# Shaping a minibinder for a pyridoxamine 5'-phosphate oxidase family protein

A tyrosine stands out from the strands of the target, a pyridoxamine 5'-phosphate oxidase family protein from Actinomycetota, offering a ring to pack against and a hydroxyl for hydrogen bonding. Around it lie valines, prolines and a scattering of polar side chains.

Target sequence: MSQNVPLDELETAATAYGDTAYAVINSTEGAPRVTHVRTRFVGELIEILLGRGAASAARSNPSMSLVWPATADQSMSLIADGQAEVLEEPTPETAVRVRVTGAVRHRPAP

The starting minibinder has 82 residues and meets this surface with two helices and their loops.

Starting sequence: MSKEEEEEEEYDLSDYFDLPEGVDPEEFESDFQALMPAFKRLVKKYGDPIQNAENRDDFYDALHQLVQGFAQLRAEIEKKAS

Here is the predicted structure of the unmutated complex.
Amino acid sequence: MSQNVPLDELETAATAYGDTAYAVINSTEGAPRVTHVRTRFVGELIEILLGRGAASAARSNPSMSLVWPATADQSMSLIADGQAEVLEEPTPETAVRVRVTGAVRHRPAP
Amino acid sequence: MSKEEEEEEEYDLSDYFDLPEGVDPEEFESDFQALMPAFKRLVKKYGDPIQNAENRDDFYDALHQLVQGFAQLRAEIEKKAS
Repeated sequence: MSQNVPLDELETAATAYGDTAYAVINSTEGAPRVTHVRTRFVGELIEILLGRGAASAARSNPSMSLVWPATADQSMSLIADGQAEVLEEPTPETAVRVRVTGAVRHRPAP
Repeated sequence: MSKEEEEEEEYDLSDYFDLPEGVDPEEFESDFQALMPAFKRLVKKYGDPIQNAENRDDFYDALHQLVQGFAQLRAEIEKKAS
């Protein structure tokens, strides 16, 4: 079950979950890269820091998602899909901006 | 390919979580290894499910379950440390 979240409401929606989320980045050869990140909203961009491997993967394939997991107070996960812009050559702390293209609250159907 | 298992099992729990002193990683290994199958099925089907998934509900279900699992596991590990 998905509920659309307008992009201009995303920062406010995320506040109910907190200032961290999970970045999920495709690995075409296996398990996704999943890393816990602090999020900083700059308009509809979200700034995060990724490790070298995650940043390299995001540069090769910029489609990624940010997921704020469901909590006791929020029964649905908040999911923002976006395109990563890797701002520098990958380092252990690589600056990345995520341009959000869509967002939903979601939980699996029973 | 003689190392097929290595690719699927190279994702150690300690690469995703800081384990506090005294916490036995084997206690959480089964839960950790259970997190990946839904997402791996999408990768196998689409190559890049984040970009290419035709059914967004299946993709969002996998993301929800994966991240719920990670968040739960992080909370359990932190609980053991306290």

Every structure and outcome here comes from computation, with nothing measured. Each step alters the best design so far and is compared with it. Substitutions are always in the binder, and target residues are marked as such.

## Step 1: V67->Q

What happens when a valine in helix 2 becomes glutamine?

Prediction: Computed binding goes down sharply. Binder V67 nestles among target Y22, V67 and P69, whereas the variant cannot be placed reliably. A longer, polar side chain probably fits this compact, nonpolar spot poorly.

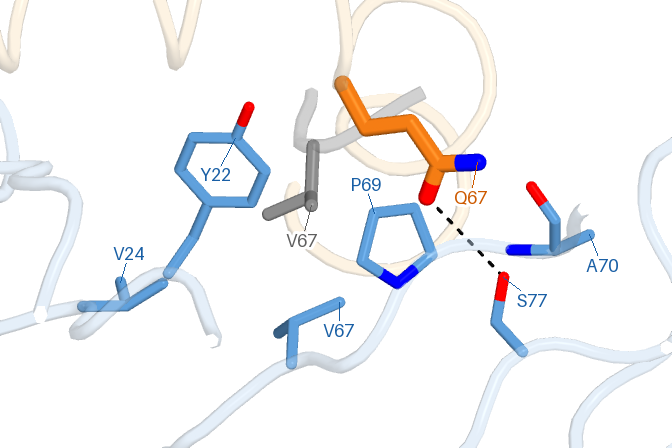
V67->Q, with the old side chain gray, the new one orange, and target Y22, V24, V67 and P69 among the blue residues. Here and below, any dashes link polar atoms that lie close in one sampled model; the text counts only contacts that most of the models share.

## Step 2: F39->Y

Does adding a hydroxyl to this helix 1 ring make a difference?

Prediction: Computed binding stays about level. Both rings rest on target V24 and P32. The tyrosine adds a hydrogen bond to target N26, and binder D48 gains one to target S63. Such bonds may merely replace bonds to water. F39 stays.

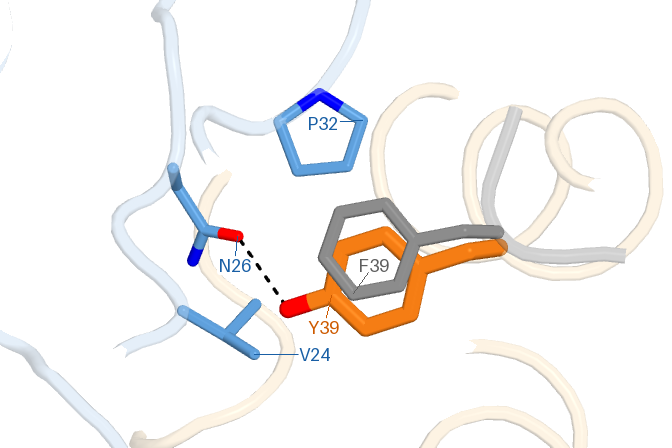
F39->Y beside target V24, N26 and P32.

## Step 3: E7->N

What follows from removing a negative charge near the binder's N-terminus?

Prediction: There is little change in computed binding. Neither side chain at this loop position holds a contact with the target, which may explain the indifference. Binder L66 leaves target V34 at no evident cost. The substitution is not kept.

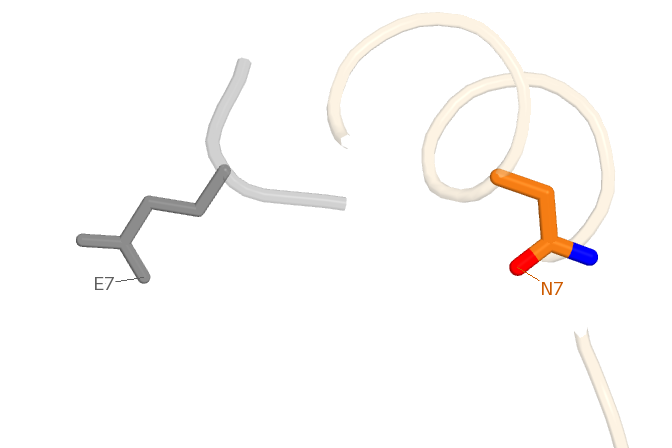
E7->N, with the old binder laid onto the new pose and no target residue close enough to draw.

## Step 4: D48->N + A71->T

How does the design respond to a neutral amide in the loop and a threonine in helix 2?

Prediction: Computed binding goes down. D48 hydrogen-bonds to target N26 and N61, while N48 bonds to target N26 and the G30 backbone. A71 touches target Y22 and P69, but the larger threonine keeps only the proline. The pose shifts, bringing binder S14 and D15 to target T35 and taking Y11 off target A31. Neither substitution can be singled out.

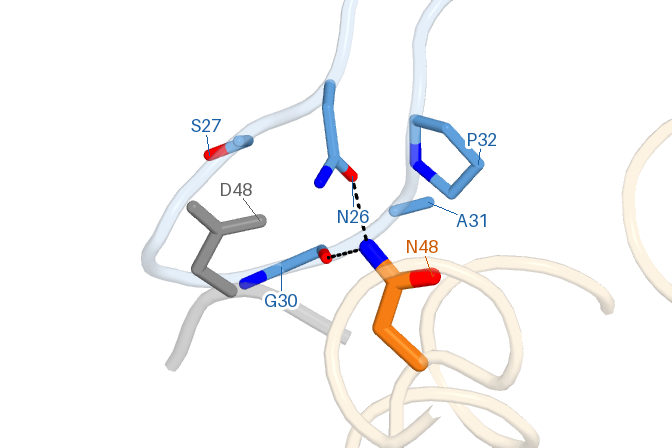
D48->N near target N26, G30 and P32, with the old binder laid onto the new pose.

## Step 5: Y60->K + R74->W

What if helix 2 trades a ring for a charge at one position, and the reverse at another?

Prediction: Computed binding drops steeply, and no dependable pose emerges. Y60 normally lies against target I79, V104 and H106 and hydrogen-bonds to target D81, while R74 bonds to target Y22. Lysine could pair with the aspartate but probably cannot replace the ring's packing. The bulky tryptophan may also contribute.

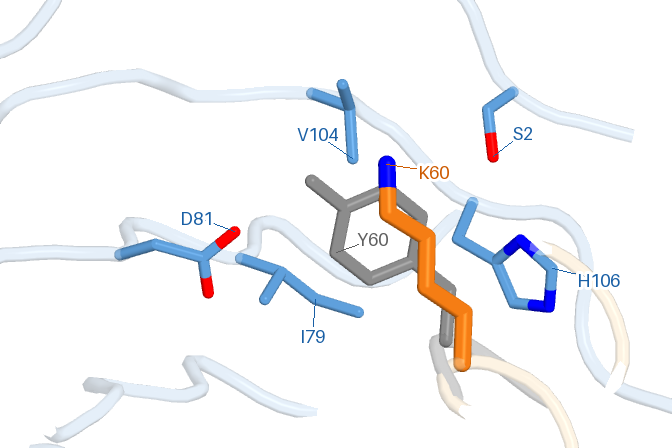
Y60->K with target I79, D81, V104 and H106.

## Step 6: Y60->K + V67->Y

And if that lysine is paired with a tyrosine at position 67?

Prediction: Again computed binding goes far down. With no trustworthy pose, the explanation is an inference: the pair removes a ring from target I79, V104 and H106 and may crowd another against target Y22 and P69.

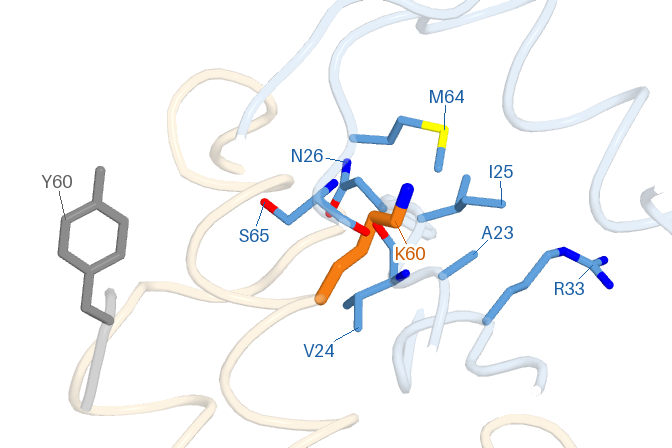
Y60->K, with the variant laid onto the earlier pose, near target V24, I25, N26 and S65.

## Step 7: D48->S + F70->Y

What comes of a smaller loop residue together with an extra hydroxyl on helix 2?

Prediction: The pair sends computed binding down. S48 bonds to the backbone of target S27 and G30 in place of target N26 and N61. Y70 keeps the phenylalanine's packing against target Y22 and V34. As the pose shifts, binder L63 loses its packing with target V67, and H64 with target S77. A less snug helix 2 may be the cost, from either substitution.

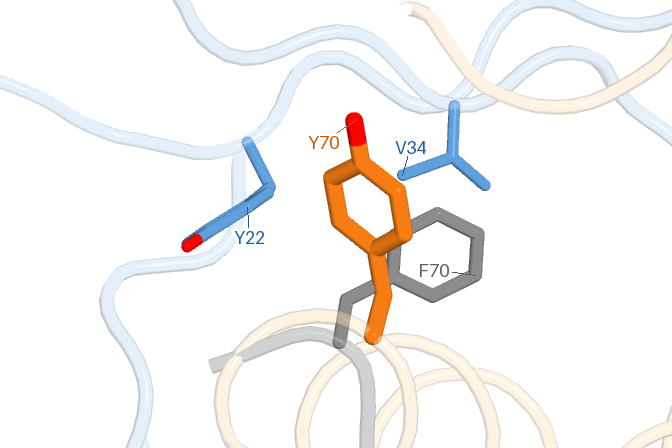
F70->Y beside target Y22 and V34.

## Step 8: H64->E

How does glutamate compare with histidine in the middle of helix 2?

Prediction: Computed binding falls. Glutamate preserves the hydrogen bond to target S77 and the contact with target P108, but loses target R107. Farther along, binder Q68 and A71 release target A70 and P69, although D57 gains a bond to target S2. The histidine ring may help seat this stretch of helix.

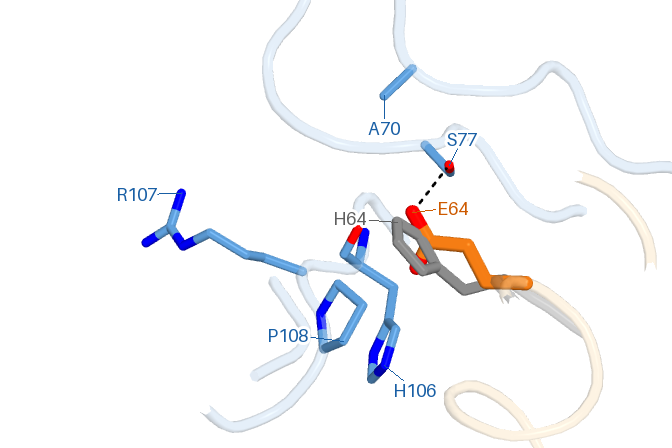
H64->E among target A70, S77, R107 and P108.

## Step 9: Y60->F + A71->R

Suppose position 60 loses its hydroxyl while position 71 grows into arginine: what then?

Prediction: A large drop in computed binding follows, leaving the pose uncertain. Phenylalanine cannot make the tyrosine's hydrogen bond to target D81, and arginine may be too big for alanine's place against target Y22 and P69. Either could be responsible.

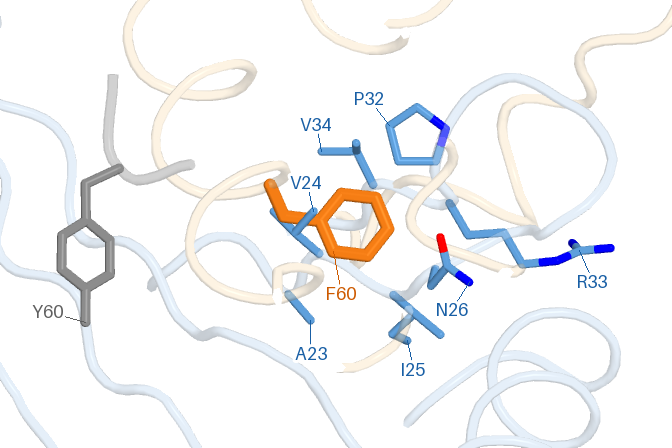
Y60->F, with the variant laid onto the earlier pose, near target V24, N26, P32 and V34.

## Step 10: V67->W

What does a large hydrophobic side chain do at position 67?

Prediction: Computed binding goes down heavily, and the binder finds no convincing placement. Glutamine and tryptophan differ in polarity, but both outsize valine, suggesting that room is limited between target Y22, V67 and P69.

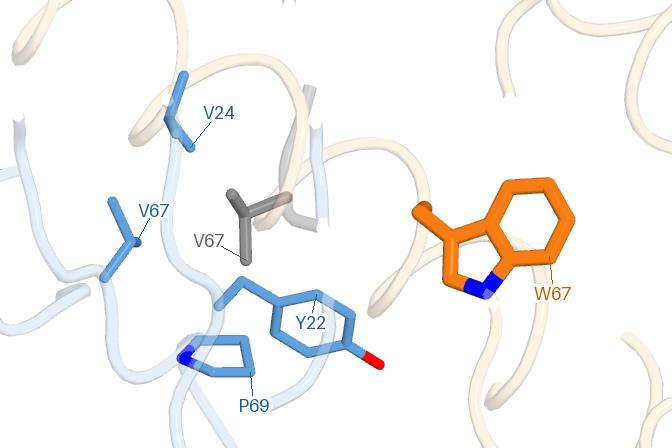
V67->W, with the variant laid onto the earlier pose, near target Y22, V24, V67 and P69.

## Step 11: D48->E

Does lengthening the loop's aspartate by one carbon matter?

Prediction: Computed binding goes up. Glutamate gives up the hydrogen bonds to target N26 and N61 and finds no lasting partner. The pose shifts, and binder Q51 bonds to the backbone of target S27 and G30, while Y11 leaves target A31 and F39 leaves target P32. The benefit seems indirect, and the aspartate's bonds appear dispensable. E48 is carried forward.

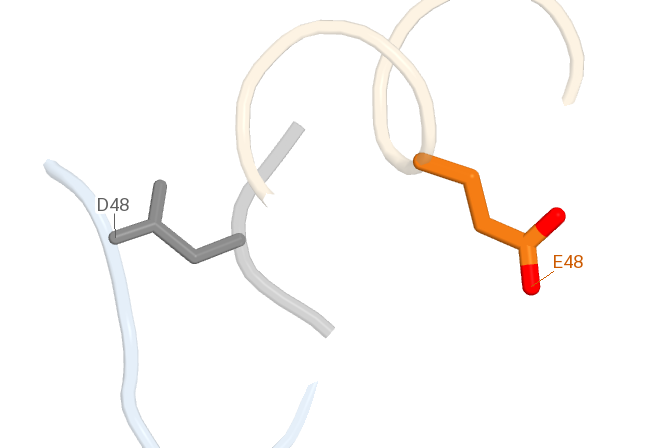
D48->E, with the old binder laid onto the new pose and no target residue within drawing range.

## Step 12: H64->N

How does a small, neutral amide fare at position 64?

Prediction: It takes computed binding down. Asparagine still bonds to target S77 but leans on target H106 instead of P108. Binder D61 loses its backbone bond to target H106, and Q68 its bond to target A70. As with glutamate, keeping the serine bond seems insufficient without histidine's shape.

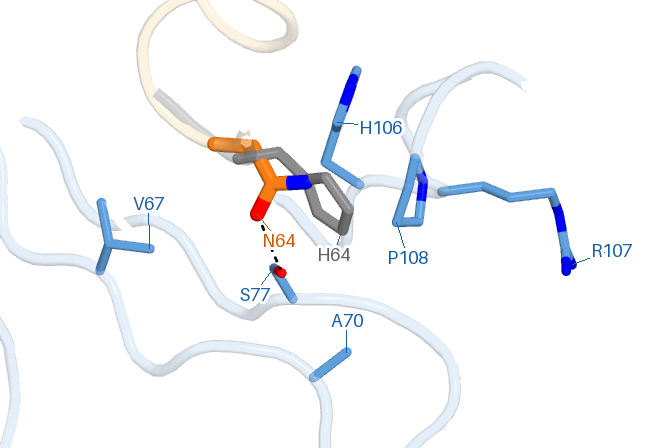
H64->N among target A70, S77, H106 and P108.

## Step 13: D15->K + I50->H

What results from reversing a charge in one loop and placing histidine in another?

Prediction: Computed binding rises. D15 and I50 only graze the target; afterward, K15 brushes target R33 and H50 has no stable contact. In the shifted pose, binder D18 pairs backbone to backbone with target V34, F17 packs against that valine, and Y16 meets target A31. These gains plausibly outweigh the loss of binder Q51's bonds. Both substitutions join the best design so far, their separate shares unknown.

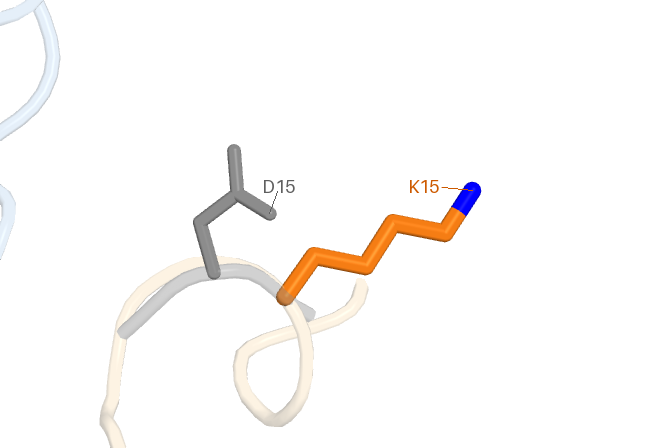
D15->K, with the old binder laid onto the new pose and no target residue near enough to show.

## Step 14: L63->I + Q65->W

What do an isoleucine and a tryptophan bring to the middle of helix 2?

Prediction: Computed binding goes down a long way. I63 retains target V24 and I79, exchanging target S65 for V67, and W65 rests on target P108, which glutamine only skims. These local contacts do not explain the drop. It may reflect binder Y16 and D18 losing their backbone bonds to target V34.

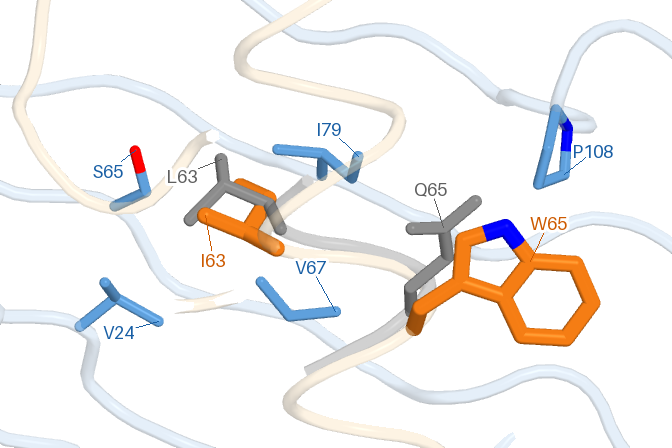
L63->I + Q65->W with target V24, S65, V67, I79 and P108.

## Step 15: Y11->F + L66->N

What if a loop ring becomes less polar and a helix 2 residue more polar?

Prediction: Computed binding falls markedly. Y11's faint contact with target A31 disappears, and asparagine does not replace leucine's packing against target P32, though binder V43 now meets that proline. Binder F17's packing and D18's backbone bond with target V34 are also lost. A weaker hold on this strand is a plausible cause.

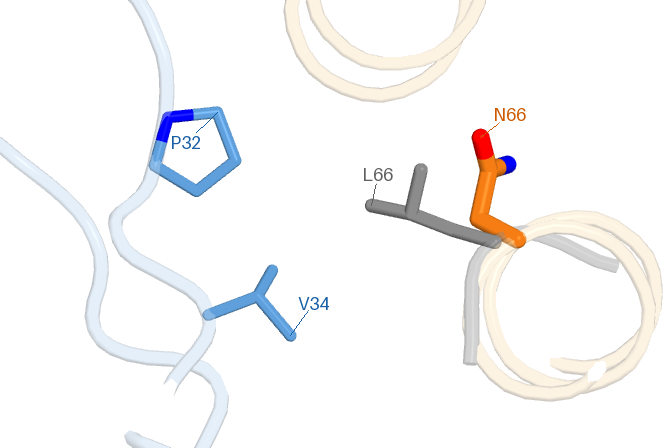
L66->N beside target P32 and V34.

## Step 16: Q68->R + R74->Y

How does helix 2 behave with arginine at 68 and tyrosine at 74?

Prediction: The result is a steep decline in computed binding, without a reliable pose. In the best design so far, Q68 bonds to the backbone of target A70, and R74 lies against target Y22 and bonds to target H36. Disturbing either site could account for it.

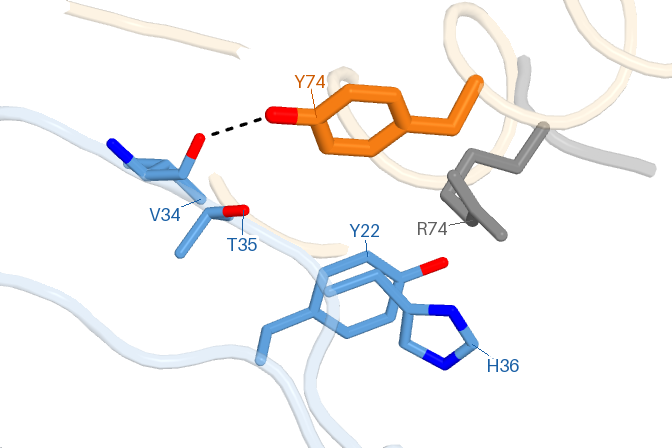
R74->Y with target Y22, V34, T35 and H36.

## Step 17: V23->F + R74->E

What about a loop phenylalanine combined with a charge reversal at 74?

Prediction: This pair moves computed binding up. Position 23 makes no persistent contact before or after. E74 keeps arginine's packing against target Y22 and H36 and hydrogen-bonds to both, where arginine bonds only to the histidine. A carboxylate can accept bonds from both side chains, making it the likelier contributor, though it is not tested alone. Both substitutions are kept.

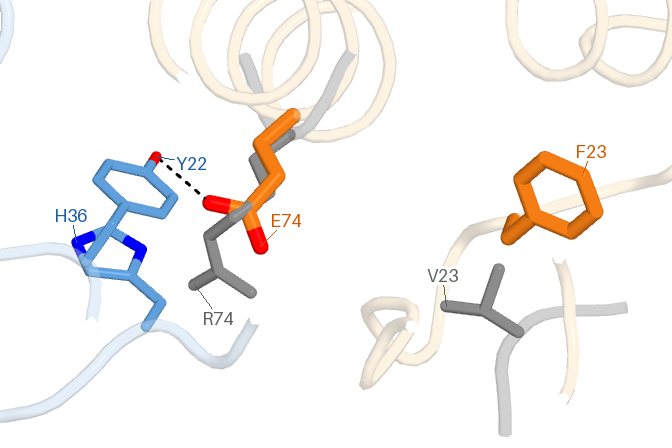
V23->F + R74->E, with target Y22 and H36.

## Step 18: F59->R + H64->N

What happens when an arginine in helix 2 accompanies the asparagine at 64?

Prediction: Computed binding goes down sharply. F59 hardly reaches target S65 and D81, whereas R59 forms a salt bridge with the aspartate. N64 again swaps target P108 for H106. Binder Y16 loses target P32, and F39 and Y46 lose target A31. The salt bridge apparently cannot offset these changes, and arginine may add a cost of its own.

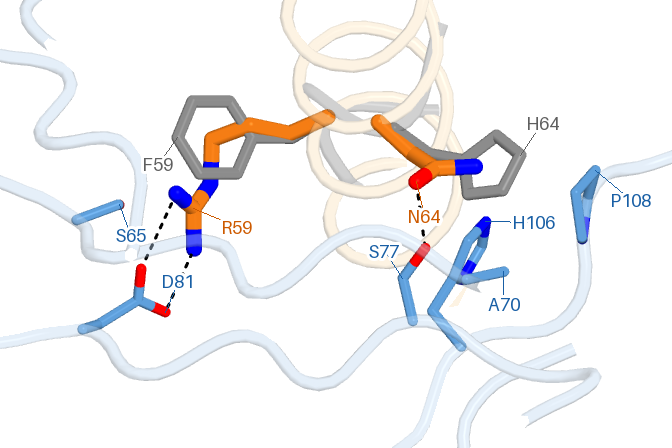
F59->R + H64->N with target S65, S77, D81, H106 and P108.

## The resulting design

The best design overall carries D15->K + V23->F + D48->E + I50->H + R74->E. Its computed binding is far above that of the start, and its interface is predicted with confidence.

Final sequence: MSKEEEEEEEYDLSKYFDLPEGFDPEEFESDFQALMPAFKRLVKKYGEPHQNAENRDDFYDALHQLVQGFAQLEAEIEKKAS

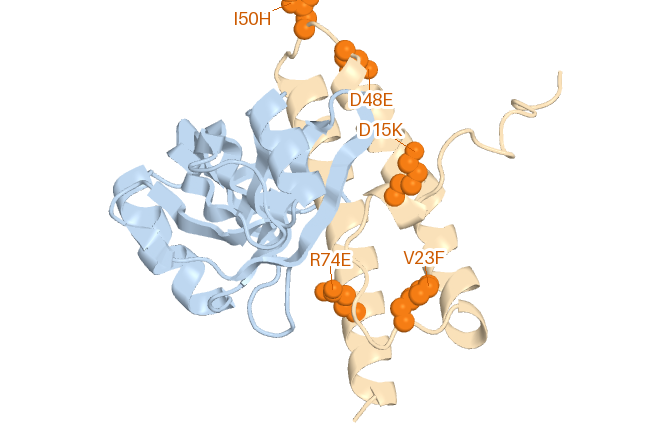
The whole final complex, with the target pale blue, the binder pale orange and side chains that differ from the start as orange spheres.

## What this target wants from a binder

The predictions favor a helix 2 with a closely fitted nonpolar face: L63 against target V24 and I79, compact V67 and A71 against target Y22 and P69, and aromatic F70 against target Y22 and V34.

Around that face, they favor side chains that both pack and hydrogen-bond. Y60 covers target I79, V104 and H106 while bonding to target D81, which also pairs with binder R56. D61 bonds to target H106, H64 to target S77, Q68 to target A70, and E74 to target Y22 and H36.

The favored design also holds the target strand from A31 to T35. Binder Y16 and D18 pair their backbones with target V34, and hydrophobic side chains of helix 1 cover target A31 and P32. Loop positions with little contact of their own are worth exploring, since they can shift the modelled pose.

The predictions argue most directly against enlarging V67 or replacing H64 with glutamate or asparagine. Paired substitutions suggest, less firmly, preserving Y60, a small residue at 71 and the backbone pairing with target V34. An added hydrogen bond or salt bridge does not by itself ensure that computed binding goes up.